# What Does a Nanobody Need to Hold This PIN Domain?

The surface the binder covers is mixed: greasy patches lie beside charged side chains, mostly on helices, with a loop along one edge. It belongs to a bacterial PIN domain nuclease from a toxin-antitoxin system, and the binder is a nanobody, which reaches it mainly through its three CDR loops. Nothing here was measured in a laboratory: the structures and the effects on binding are all computed.

Target sequence: MKLLLDTQAFLWMQVSPERLGPKAIRLVQDPANELLLSSASSWEIAIKYAIDKLPLPEPPSKYVPDRMASSGVTALPIAHSHALHVADLPQHHRDPFDRLIIAQARMDRLTVLTADRTFDKYDVKVRWAA

Starting nanobody sequence: QVQLVESGGGLVQAGGTLKLSCAASGSLSGFLDLAWYRQAPGKQRELVASIFWDGRTDYADSVKGRFTISKDNAENTLYLRMNSLKPEDTAVYYCKADRLYSSGGLSYWGQGTQVTVSS

Computed backbone of the complex, before any changes:
């Protein structure tokens, strides 16, 4: 399946995965699954790093692509249609990054890997990261 | 090398309060996530509470409303305030810290502190 990682799930994959549940570990390790990271997550990581709210061992412009390559994670770009679809979502989140990930998943028919139970309130397929 | 040392455990009556501390040998701001786990005799280690890198907190259902996780970056210390303690909360409590490195990440664990809640 095509599995869209939220930002938290991507970062947890980089740690010895005690935060991932055993089902999530099997999903991300299964070579039949395609792992995707949205530009929305890269943008969130870059912002939070720049304001000292996310510690990285190196700048995000090196860290994120290197870890995506090492983890077999494919980039998912944001199209204008994805960004505009956010207006059609119900108001369950305030976080613009999460809302954009949900919009992409709905339009591209992707399953989201997340630990945030709020994702279940949207019309999107979810698998639990924890 | 990161070292985590828990303290503040002990024997307490049911309904009582304890505050656990976890002192880190380095800066807390360098960790991705911080958490408290516990292990009761004959049971598997379970997650109790987390602070994520973005400041969000999460709690196991069994402790919601009774326990509060917090941190003090100036003191490099993670806390767990436990109110309304029950005999079921009896366990060894461990702190855990996750750190990202260029080649992946590591989880660091403390050695634990015993909490015993008597009826």
């Amino acid at each position: 399946m095509k599995l869209l990682l939220d930002t938290q799930a991507f970062l947890w994959m980089q740690v010895s995965p005690e935060r991932l549940g055993p089902k999530a570990i099997r999903l991300v390790q299964d070579p039949a699954n395609e792992l995707l990271l949205s530009s929305a997550s890269s943008w969130e990581i870059a912002i939070k790093y720049a304001i000292d709210k996310l510690p990285l061992p190196e700048p995000p412009s090196k860290y994120v692509p290197d870890r995506m390559a090492s983890s077999g994670v494919t980039a998912l770009p944001i199209a204008h249609s994805h960004a505009l679809h956010v207006a059609d979502l119900p108001q369950h989140h305030r976080d613009p990054f999460d809302r954009l990930i949900i919009a992409q998943a709905r339009m591209d028919r992707l399953t989201v890997l997340t630990a945030d139970r709020t994702f279940d309130k949207y019309d999107v397929k979810v698998r639990w990261a924890a | 090398q990161v070292q985590l040392v828990e303290s503040g455990g002990g024997l307490v009556q049911a309904g009582g309060t304890l505050k656990l501390s976890c002192a880190a040998s380095g800066s807390l701001s360098g960790f991705l996530d911080l958490a408290w786990y516990r292990q009761a005799p004959g049971k598997q280690r379970e997650l109790v509470a987390s602070i994520f890198w973005d400041g969000r907190t999460d709690y196991a259902d069994s402790v919601k409303g009774r326990f509060t996780i917090s941190k003090d970056n100036a003191e490099n210390t993670l806390y767990l305030r436990m109110n309304s303690l029950k005999p079921e909360d009896t366990a060894v409590y461990y702190c855990k810290a996750d750190r990202l490195y260029s080649s992946g990440g590591l989880s660091y664990w403390g050695q634990g502190t015993q909490v015993t809640v008597s009826s």

Residues are numbered sequentially along each chain. On the target's helices, L11, W12 and V15 offer hydrophobic surface, while R19, E44, K48 and D98 carry charge. The loop from K53 to E58 adds a lysine, prolines and a leucine. The working design is the best one so far, and each variant is compared with it.

## 1. L32F with K96R

Would L32F in CDR1, together with K96R in CDR3, be a step backward for this binder?

Result: Yes, binding is predicted to worsen by a large margin, so the working design stays as it was. Before the swaps, the binder's L32 packs against the target's L11, and K96 only grazes E18 and R19. Afterward the model finds no placement it can trust, so there are no new contacts to interpret. Phenylalanine is bulkier than leucine, which may matter at a packed position, but the two swaps are not separated.

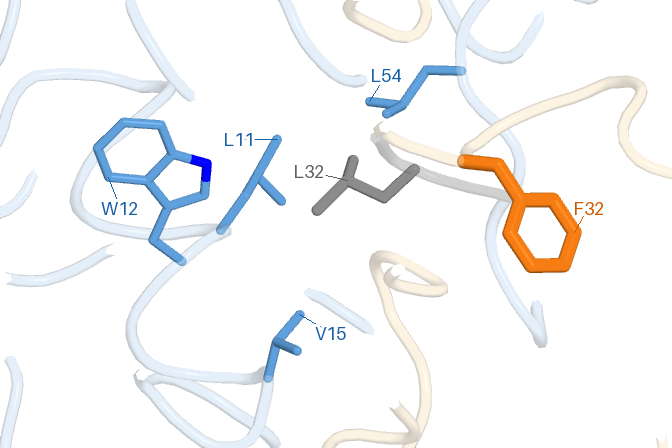
Close-up of L32F laid onto the earlier design's pose, with the old side chain gray, the new one orange and the target's L11, W12, V15 and L54 blue. Dashes in these pictures mark polar contacts in a single prediction; some don't hold up in repeat predictions, and the text doesn't count them.

## 2. W53F

Will the target be bound less tightly after W53F, in CDR2?

Result: Yes, less tightly, by prediction, and the swap is not kept. The binder's W53 lies across the target's T7, L11, E44, K48 and L54; F53 keeps only K48 and L54. Nearby, the binder's F52 trades W12 for L11, L32 reaches V15, and R56 forms a salt bridge with the target's D98. The narrower contact at 53 may cost something in this setting, but with gains and losses together the contacts do not settle the matter.

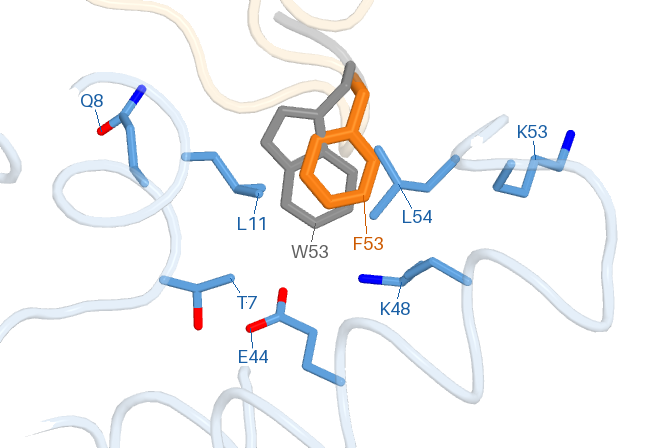
Close-up of W53F, old side chain gray and new one orange, with the target's T7, Q8, L11, E44, K48, K53 and L54 in blue.

## 3. F52Y with K96P

Would F52Y in CDR2, combined with K96P in CDR3, strengthen how the binder grips the target?

Result: No, the grip is predicted to weaken greatly, and the working design is unchanged. F52 had been stacked against the target's W12, with K96 lightly touching E18 and R19. The variant yields no reliable pose, so its contacts explain nothing. Tyrosine brings a polar hydroxyl to a greasy contact and proline stiffens the backbone; either could be unwelcome, and this pair cannot say which.

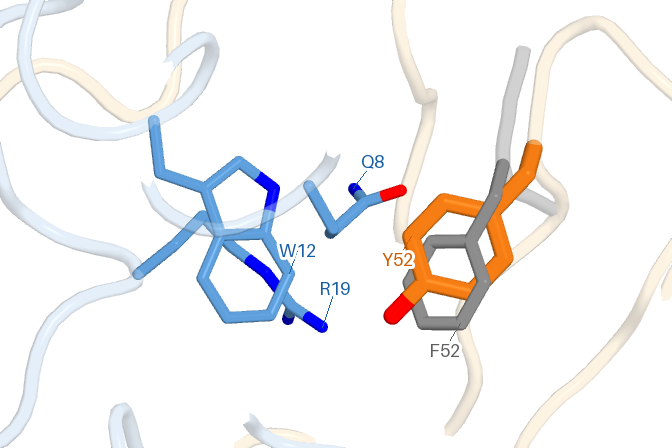
Close-up of F52Y laid onto the earlier design's pose, old side chain gray and new one orange, with the target's Q8, W12 and R19 in blue.

## 4. D98N with S107G

If it isn't too much trouble, could you let me know whether D98N and S107G, both in CDR3, are likely to hurt the interaction with the target?

Result: Yes, together they are predicted to hurt it, and neither is carried forward. The binder's residue 98 packs against the target's V15 both before and after. At 107, serine's contact with E18 disappears, leaving glycine with a faint touch on V15, while the binder's L100 gains Y63. Glycine has no side chain to cover E18, which may contribute, though the loss of negative charge at 98 could matter too.

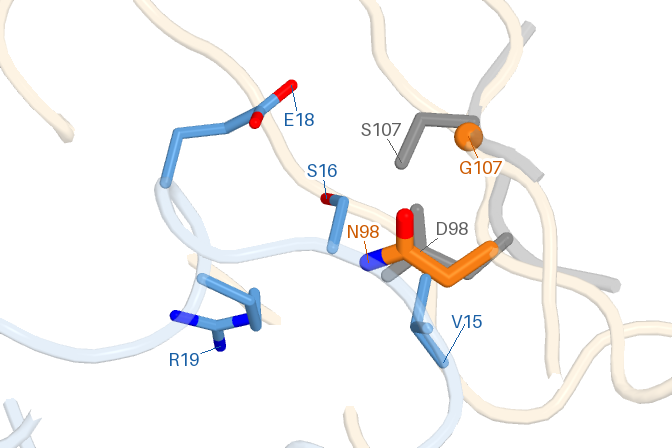
Close-up of D98N and S107G, old side chains gray and new ones orange, with the target's V15, S16, E18 and R19 in blue.

## 5. S29W with G105P

Would S29W in CDR1, along with G105P in CDR3, make the binder better?

Result: Probably not; it is predicted to be much worse, and the working design stands. S29 makes only light contact with the target's P55, whereas G105 shares a backbone-to-backbone hydrogen bond with Q14. No dependable pose emerges for the variant. Proline lacks the backbone hydrogen that glycine can offer, so that link may be at risk, but the large tryptophan arrives at the same time.

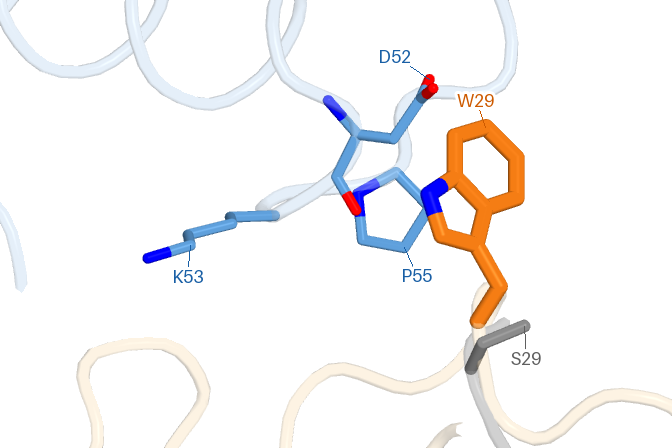
Close-up of S29W, old side chain gray and new one orange, with the target's D52, K53 and P55 in blue.

## 6. S103A with G105Y

Does the pair S103A and G105Y, both in CDR3, reduce binding to the target?

Result: Yes, the prediction is that it does, and the pair is set aside. S103 had used its backbone to hydrogen-bond the target's R67; A103 merely brushes that residue. Y105 packs on V15 and S16 but no longer has the backbone pairing with Q14. The binder's L100 also gains V15 and Y63. The added packing may not repay the two lost hydrogen bonds, and the swaps' separate effects remain unknown.

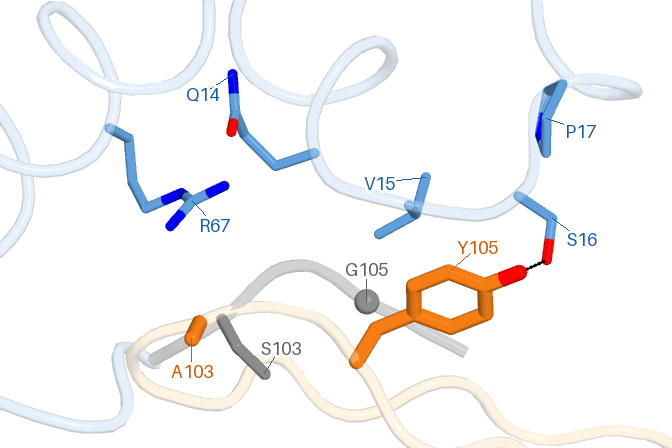
Close-up of G105Y and S103A, old side chains gray and new ones orange, with the target's Q14, V15, S16, P17 and R67 in blue.

## 7. Y101A with G105K

Would Y101A plus G105K, again both in CDR3, be a step backward for this binder?

Result: Yes, a large one according to the prediction, so neither swap is retained. Y101 sits lightly against the target's P57 and Y63, and G105 holds its backbone link to Q14. The model cannot place the variant with confidence, so the contacts give no explanation. Lysine adds a long, charged side chain where there was none, a possible burden, but the loss of tyrosine's ring is mixed in with it.

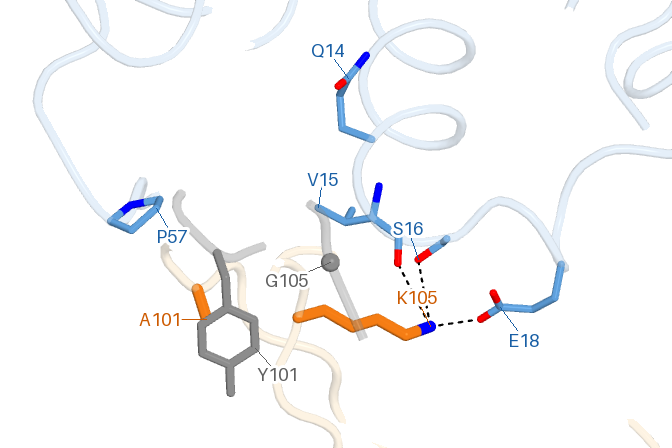
Close-up of G105K and Y101A, old side chains gray and new ones orange, with the target's Q14, V15, S16, E18 and P57 in blue.

## 8. R56K with Y101E

Will the target be bound less tightly after R56K in CDR2 and Y101E in CDR3?

Result: No, more tightly, by prediction, and both swaps enter the new working design. R56 had only skimmed the target's Q8 and D116; K56 forms a salt bridge with D98. E101 touches P57 and Y63 as lightly as tyrosine did. The binder's G105 gains a backbone pairing with V15, while S102 loses its hydrogen bonds to E58 and R67. The opposite charges of K56 and the target's D98 may help, but the credit cannot be divided.

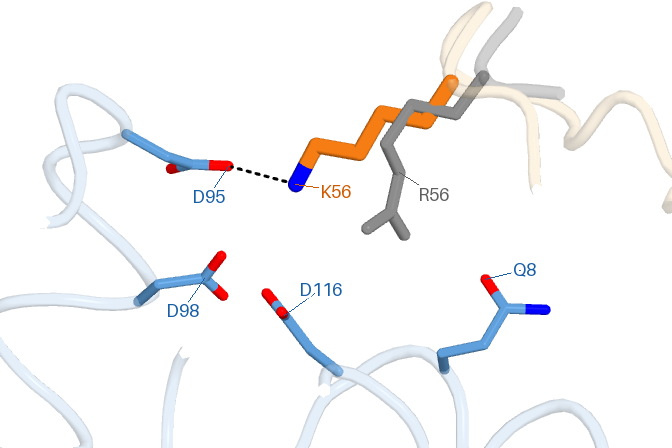
Close-up of R56K, old side chain gray and new one orange, with the target's Q8, D95, D98 and D116 in blue.

## 9. D33Y

Would D33Y, in CDR1, strengthen how the binder grips the target?

Result: No, it is predicted to weaken the grip, and D33 remains. In the working design this aspartate hydrogen-bonds to the target's W12 and forms a salt bridge with R19. Y33 packs on R19 and hydrogen-bonds to it, but W12 is given up. F52 gains Q8 and L100 gains Y63, while G105 loses its backbone link to V15. A likely factor is charge: neutral tyrosine cannot form a salt bridge with R19.

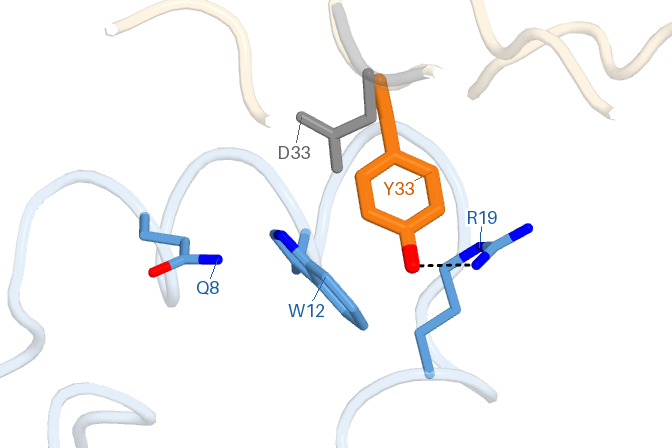
Close-up of D33Y, old side chain gray and new one orange, with the target's Q8, W12 and R19 in blue.

## 10. E101F

If it isn't too much trouble, could you let me know whether E101F, in CDR3, is likely to hurt the interaction with the target?

Result: Yes, it is predicted to hurt it, and E101 stays. Oddly, the local picture hardly changes: glutamate and phenylalanine both make only slight contact with the target's P57 and Y63. Elsewhere, the binder's F52 even picks up Q8. The contacts do not explain the decline.

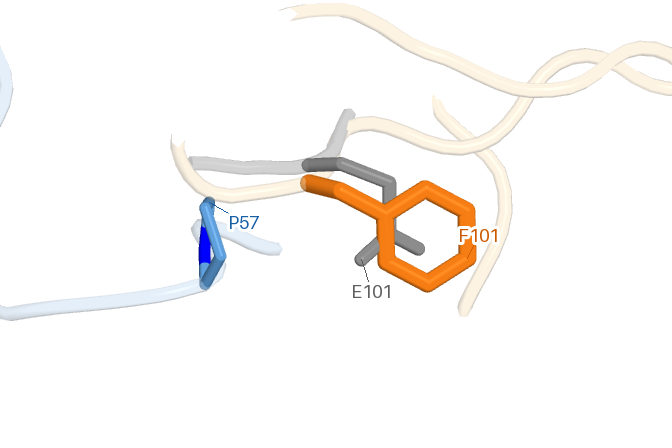
Close-up of E101F, old side chain gray and new one orange, with the target's P57 in blue.

## 11. F52Y with G105I

Would F52Y in CDR2, joined by G105I in CDR3, make the binder better?

Result: Probably not; the prediction is far worse, and the working design does not move. F52 rests on the target's W12, and G105 pairs backbone to backbone with V15. With both residues replaced, no trustworthy pose remains to read. Tyrosine's added polarity and isoleucine's added bulk are both plausible problems, and this variant cannot tell them apart.

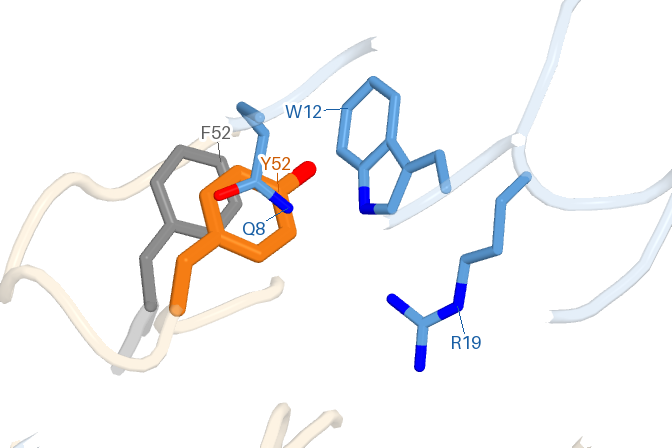
Close-up of F52Y, old side chain gray and new one orange, with the target's Q8, W12 and R19 in blue.

## 12. F31Y with G105L

Does F31Y in CDR1, paired with G105L in CDR3, reduce binding to the target?

Result: Yes, and the predicted drop is large, so both swaps are dropped. F31 has little to lose, with just a light touch on the target's P55, while G105 has its backbone bond to V15. The variant's position on the target is too uncertain to interpret. Leucine's bulk in place of glycine may be the heavier change, but that is only an inference from a paired trial.

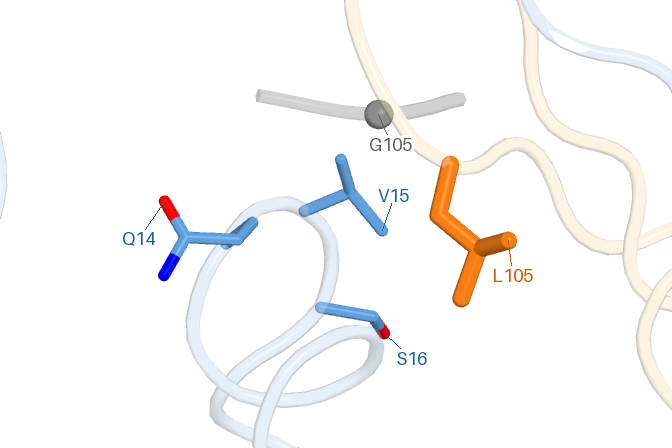
Close-up of G105L, old side chain gray and new one orange, with the target's Q14, V15 and S16 in blue.

## 13. W53F, on the current working design

Would W53F in CDR2, now made alongside K56 and E101, be a step backward for this binder?

Result: No, a step forward, by prediction, and F53 joins the working design. W53 had hydrogen-bonded to the target's Q8 and packed on L11, E44, K48 and L54; F53 packs on K48, K53 and L54. The binder's S50 gains a hydrogen bond to R19, and F52 adds Q8 and L11. Against that, D33 loses W12, and the binder's D98 loses V15 and its salt bridge with R19. On the starting design the same swap cost F52 its contact with W12; here that contact survives, which may be part of the difference.

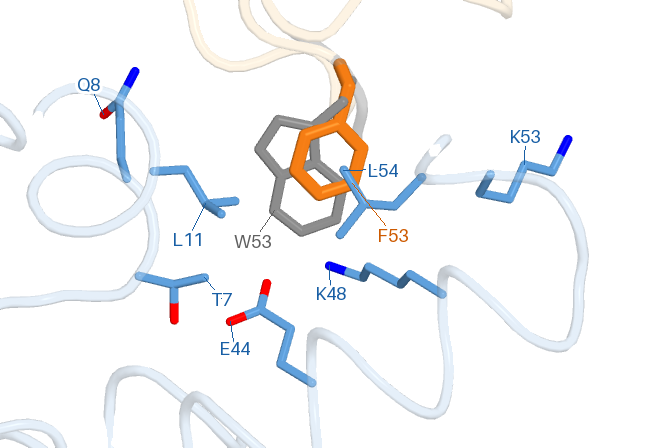
Close-up of W53F in the later design, old side chain gray and new one orange, with the target's T7, Q8, L11, E44, K48, K53 and L54 in blue.

## 14. D33G

Will the target be bound less tightly after D33G, in CDR1?

Result: Yes, less tightly, the prediction says, so D33 is kept. The aspartate's salt bridge with the target's R19 vanishes, and G33 only grazes W12. The binder's K96 gains a salt bridge with E18 and a hydrogen bond to S16, and L32 exchanges V15 for W12, while L100 loses Q14. Glycine has no charge to offer R19, a reason that also fits the tyrosine tried here earlier.

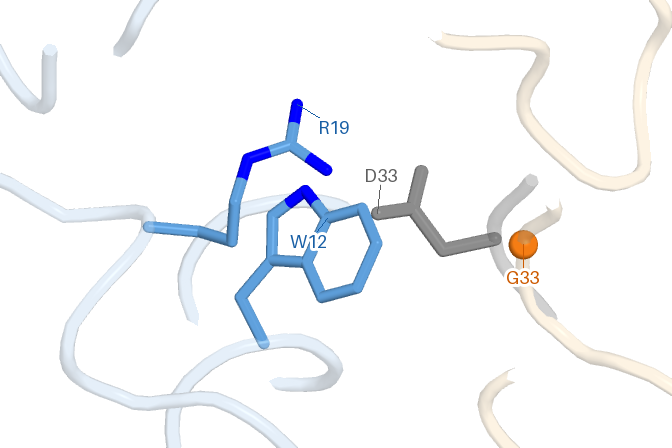
Close-up of D33G, old side chain gray and new one orange, with the target's W12 and R19 in blue.

## 15. D58N with S102T

Would D58N in CDR2, with S102T in CDR3, strengthen how the binder grips the target?

Result: Yes, binding is predicted to strengthen, and both swaps are carried forward. The local changes are small. D58 had lightly touched the target's A130; N58 also reaches W12 and A115. T102 keeps serine's faint contacts with P57, E58 and R67 and adds Y63. The binder's D33 regains its hydrogen bond to W12. That bond may help, but neither swap can claim the gain alone.

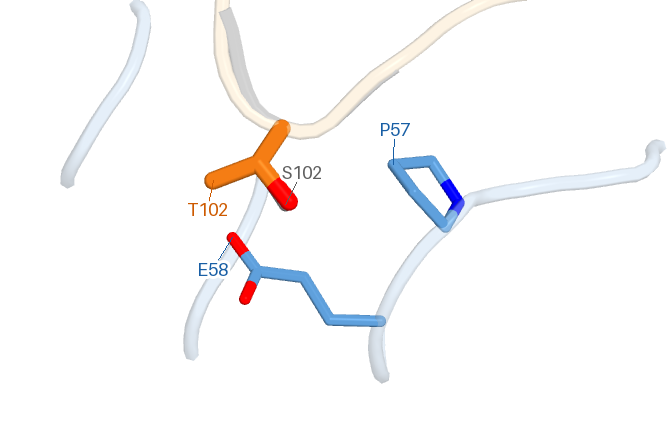
Close-up of S102T, old side chain gray and new one orange, with the target's P57 and E58 in blue.

## 16. F52T

If it isn't too much trouble, could you let me know whether F52T, in CDR2, is likely to hurt the interaction with the target?

Result: Yes, it is predicted to hurt it badly, and F52 stays. The phenylalanine packs on the target's Q8, L11 and W12; T52 holds only Q8. The binder's F53 gains L11 and D54 forms a salt bridge with K48, but L32 loses V15. Threonine is smaller and lacks an aromatic ring, so it probably cannot replace the lost hydrophobic contact.

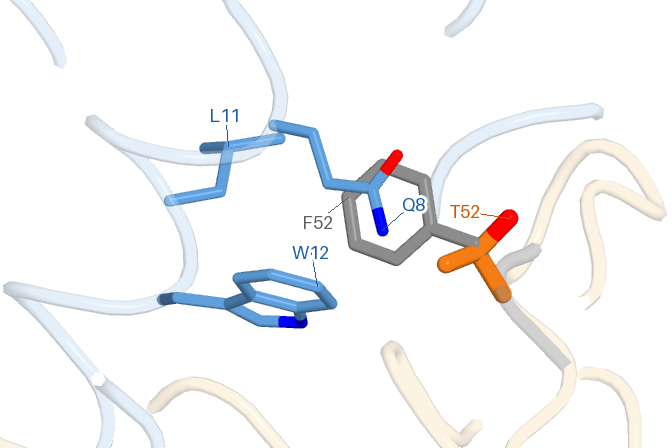
Close-up of F52T, old side chain gray and new one orange, with the target's Q8, L11 and W12 in blue.

## 17. G30S with L32I

Would G30S and L32I, both in CDR1, make the binder better?

Result: Probably not; the prediction is about the same, and the working design is left alone. Residue 30 touches the target's P55 lightly, as glycine or serine. At 32, leucine packs on L11 and V15, while isoleucine packs on L11 and L54. Both are hydrophobic and similar in size, which may be why so little changes.

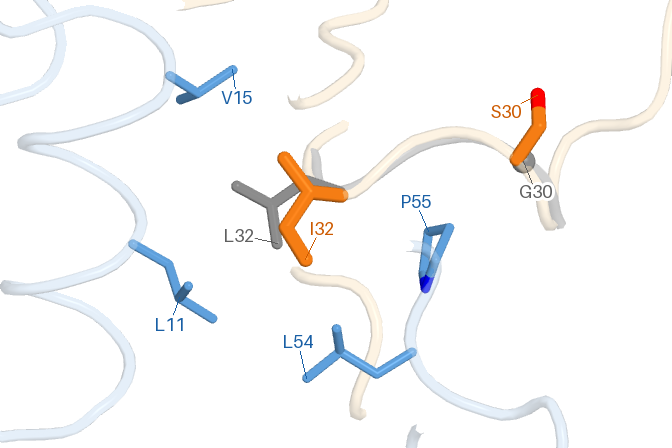
Close-up of L32I and G30S, old side chains gray and new ones orange, with the target's L11, V15, L54 and P55 in blue.

## Which design stands at the end?

The best is the variant with D58N and S102T, built on R56K, Y101E and W53F. It is predicted to bind far better than the starting nanobody, through a confidently modelled interface.

Final nanobody sequence: QVQLVESGGGLVQAGGTLKLSCAASGSLSGFLDLAWYRQAPGKQRELVASIFFDGKTNYADSVKGRFTISKDNAENTLYLRMNSLKPEDTAVYYCKADRLETSGGLSYWGQGTQVTVSS

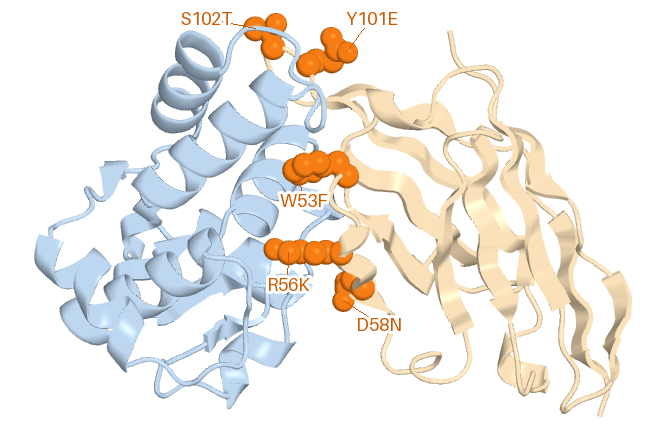
The whole final complex, with the target pale blue, the binder pale orange and the side chains that differ from the start shown as orange spheres.

## What does this target want from a binder?

The predictions favor a hydrophobic core edged with matched charges. At binder position 52, keep phenylalanine against the target's Q8, L11 and W12: threonine alone is costly, and tyrosine fares badly in two mixed trials. At 32, leucine or isoleucine seems to serve, while phenylalanine is doubtful, having been tried only with a partner.

At 33, aspartate is favored for facing R19, since both tyrosine and glycine do worse alone. At 56, lysine can answer the target's D98, though its benefit was never isolated from that of E101. Glutamate at 101 is preferred to phenylalanine, for reasons the contacts do not show.

At 105, glycine looks safest. Proline, tyrosine, lysine, isoleucine and leucine all accompany losses, though always beside another swap. Position 53 depends on its surroundings: phenylalanine is worse than tryptophan in the starting design and better in the later one, so a swap that fails once may deserve another try after its neighbors change.

Two rough spots remain in the final model: the binder's D54 lies near the target's E44, and its K64 near R117, each pair alike in charge. Easing them is a reasonable idea, but no variant here tests it directly.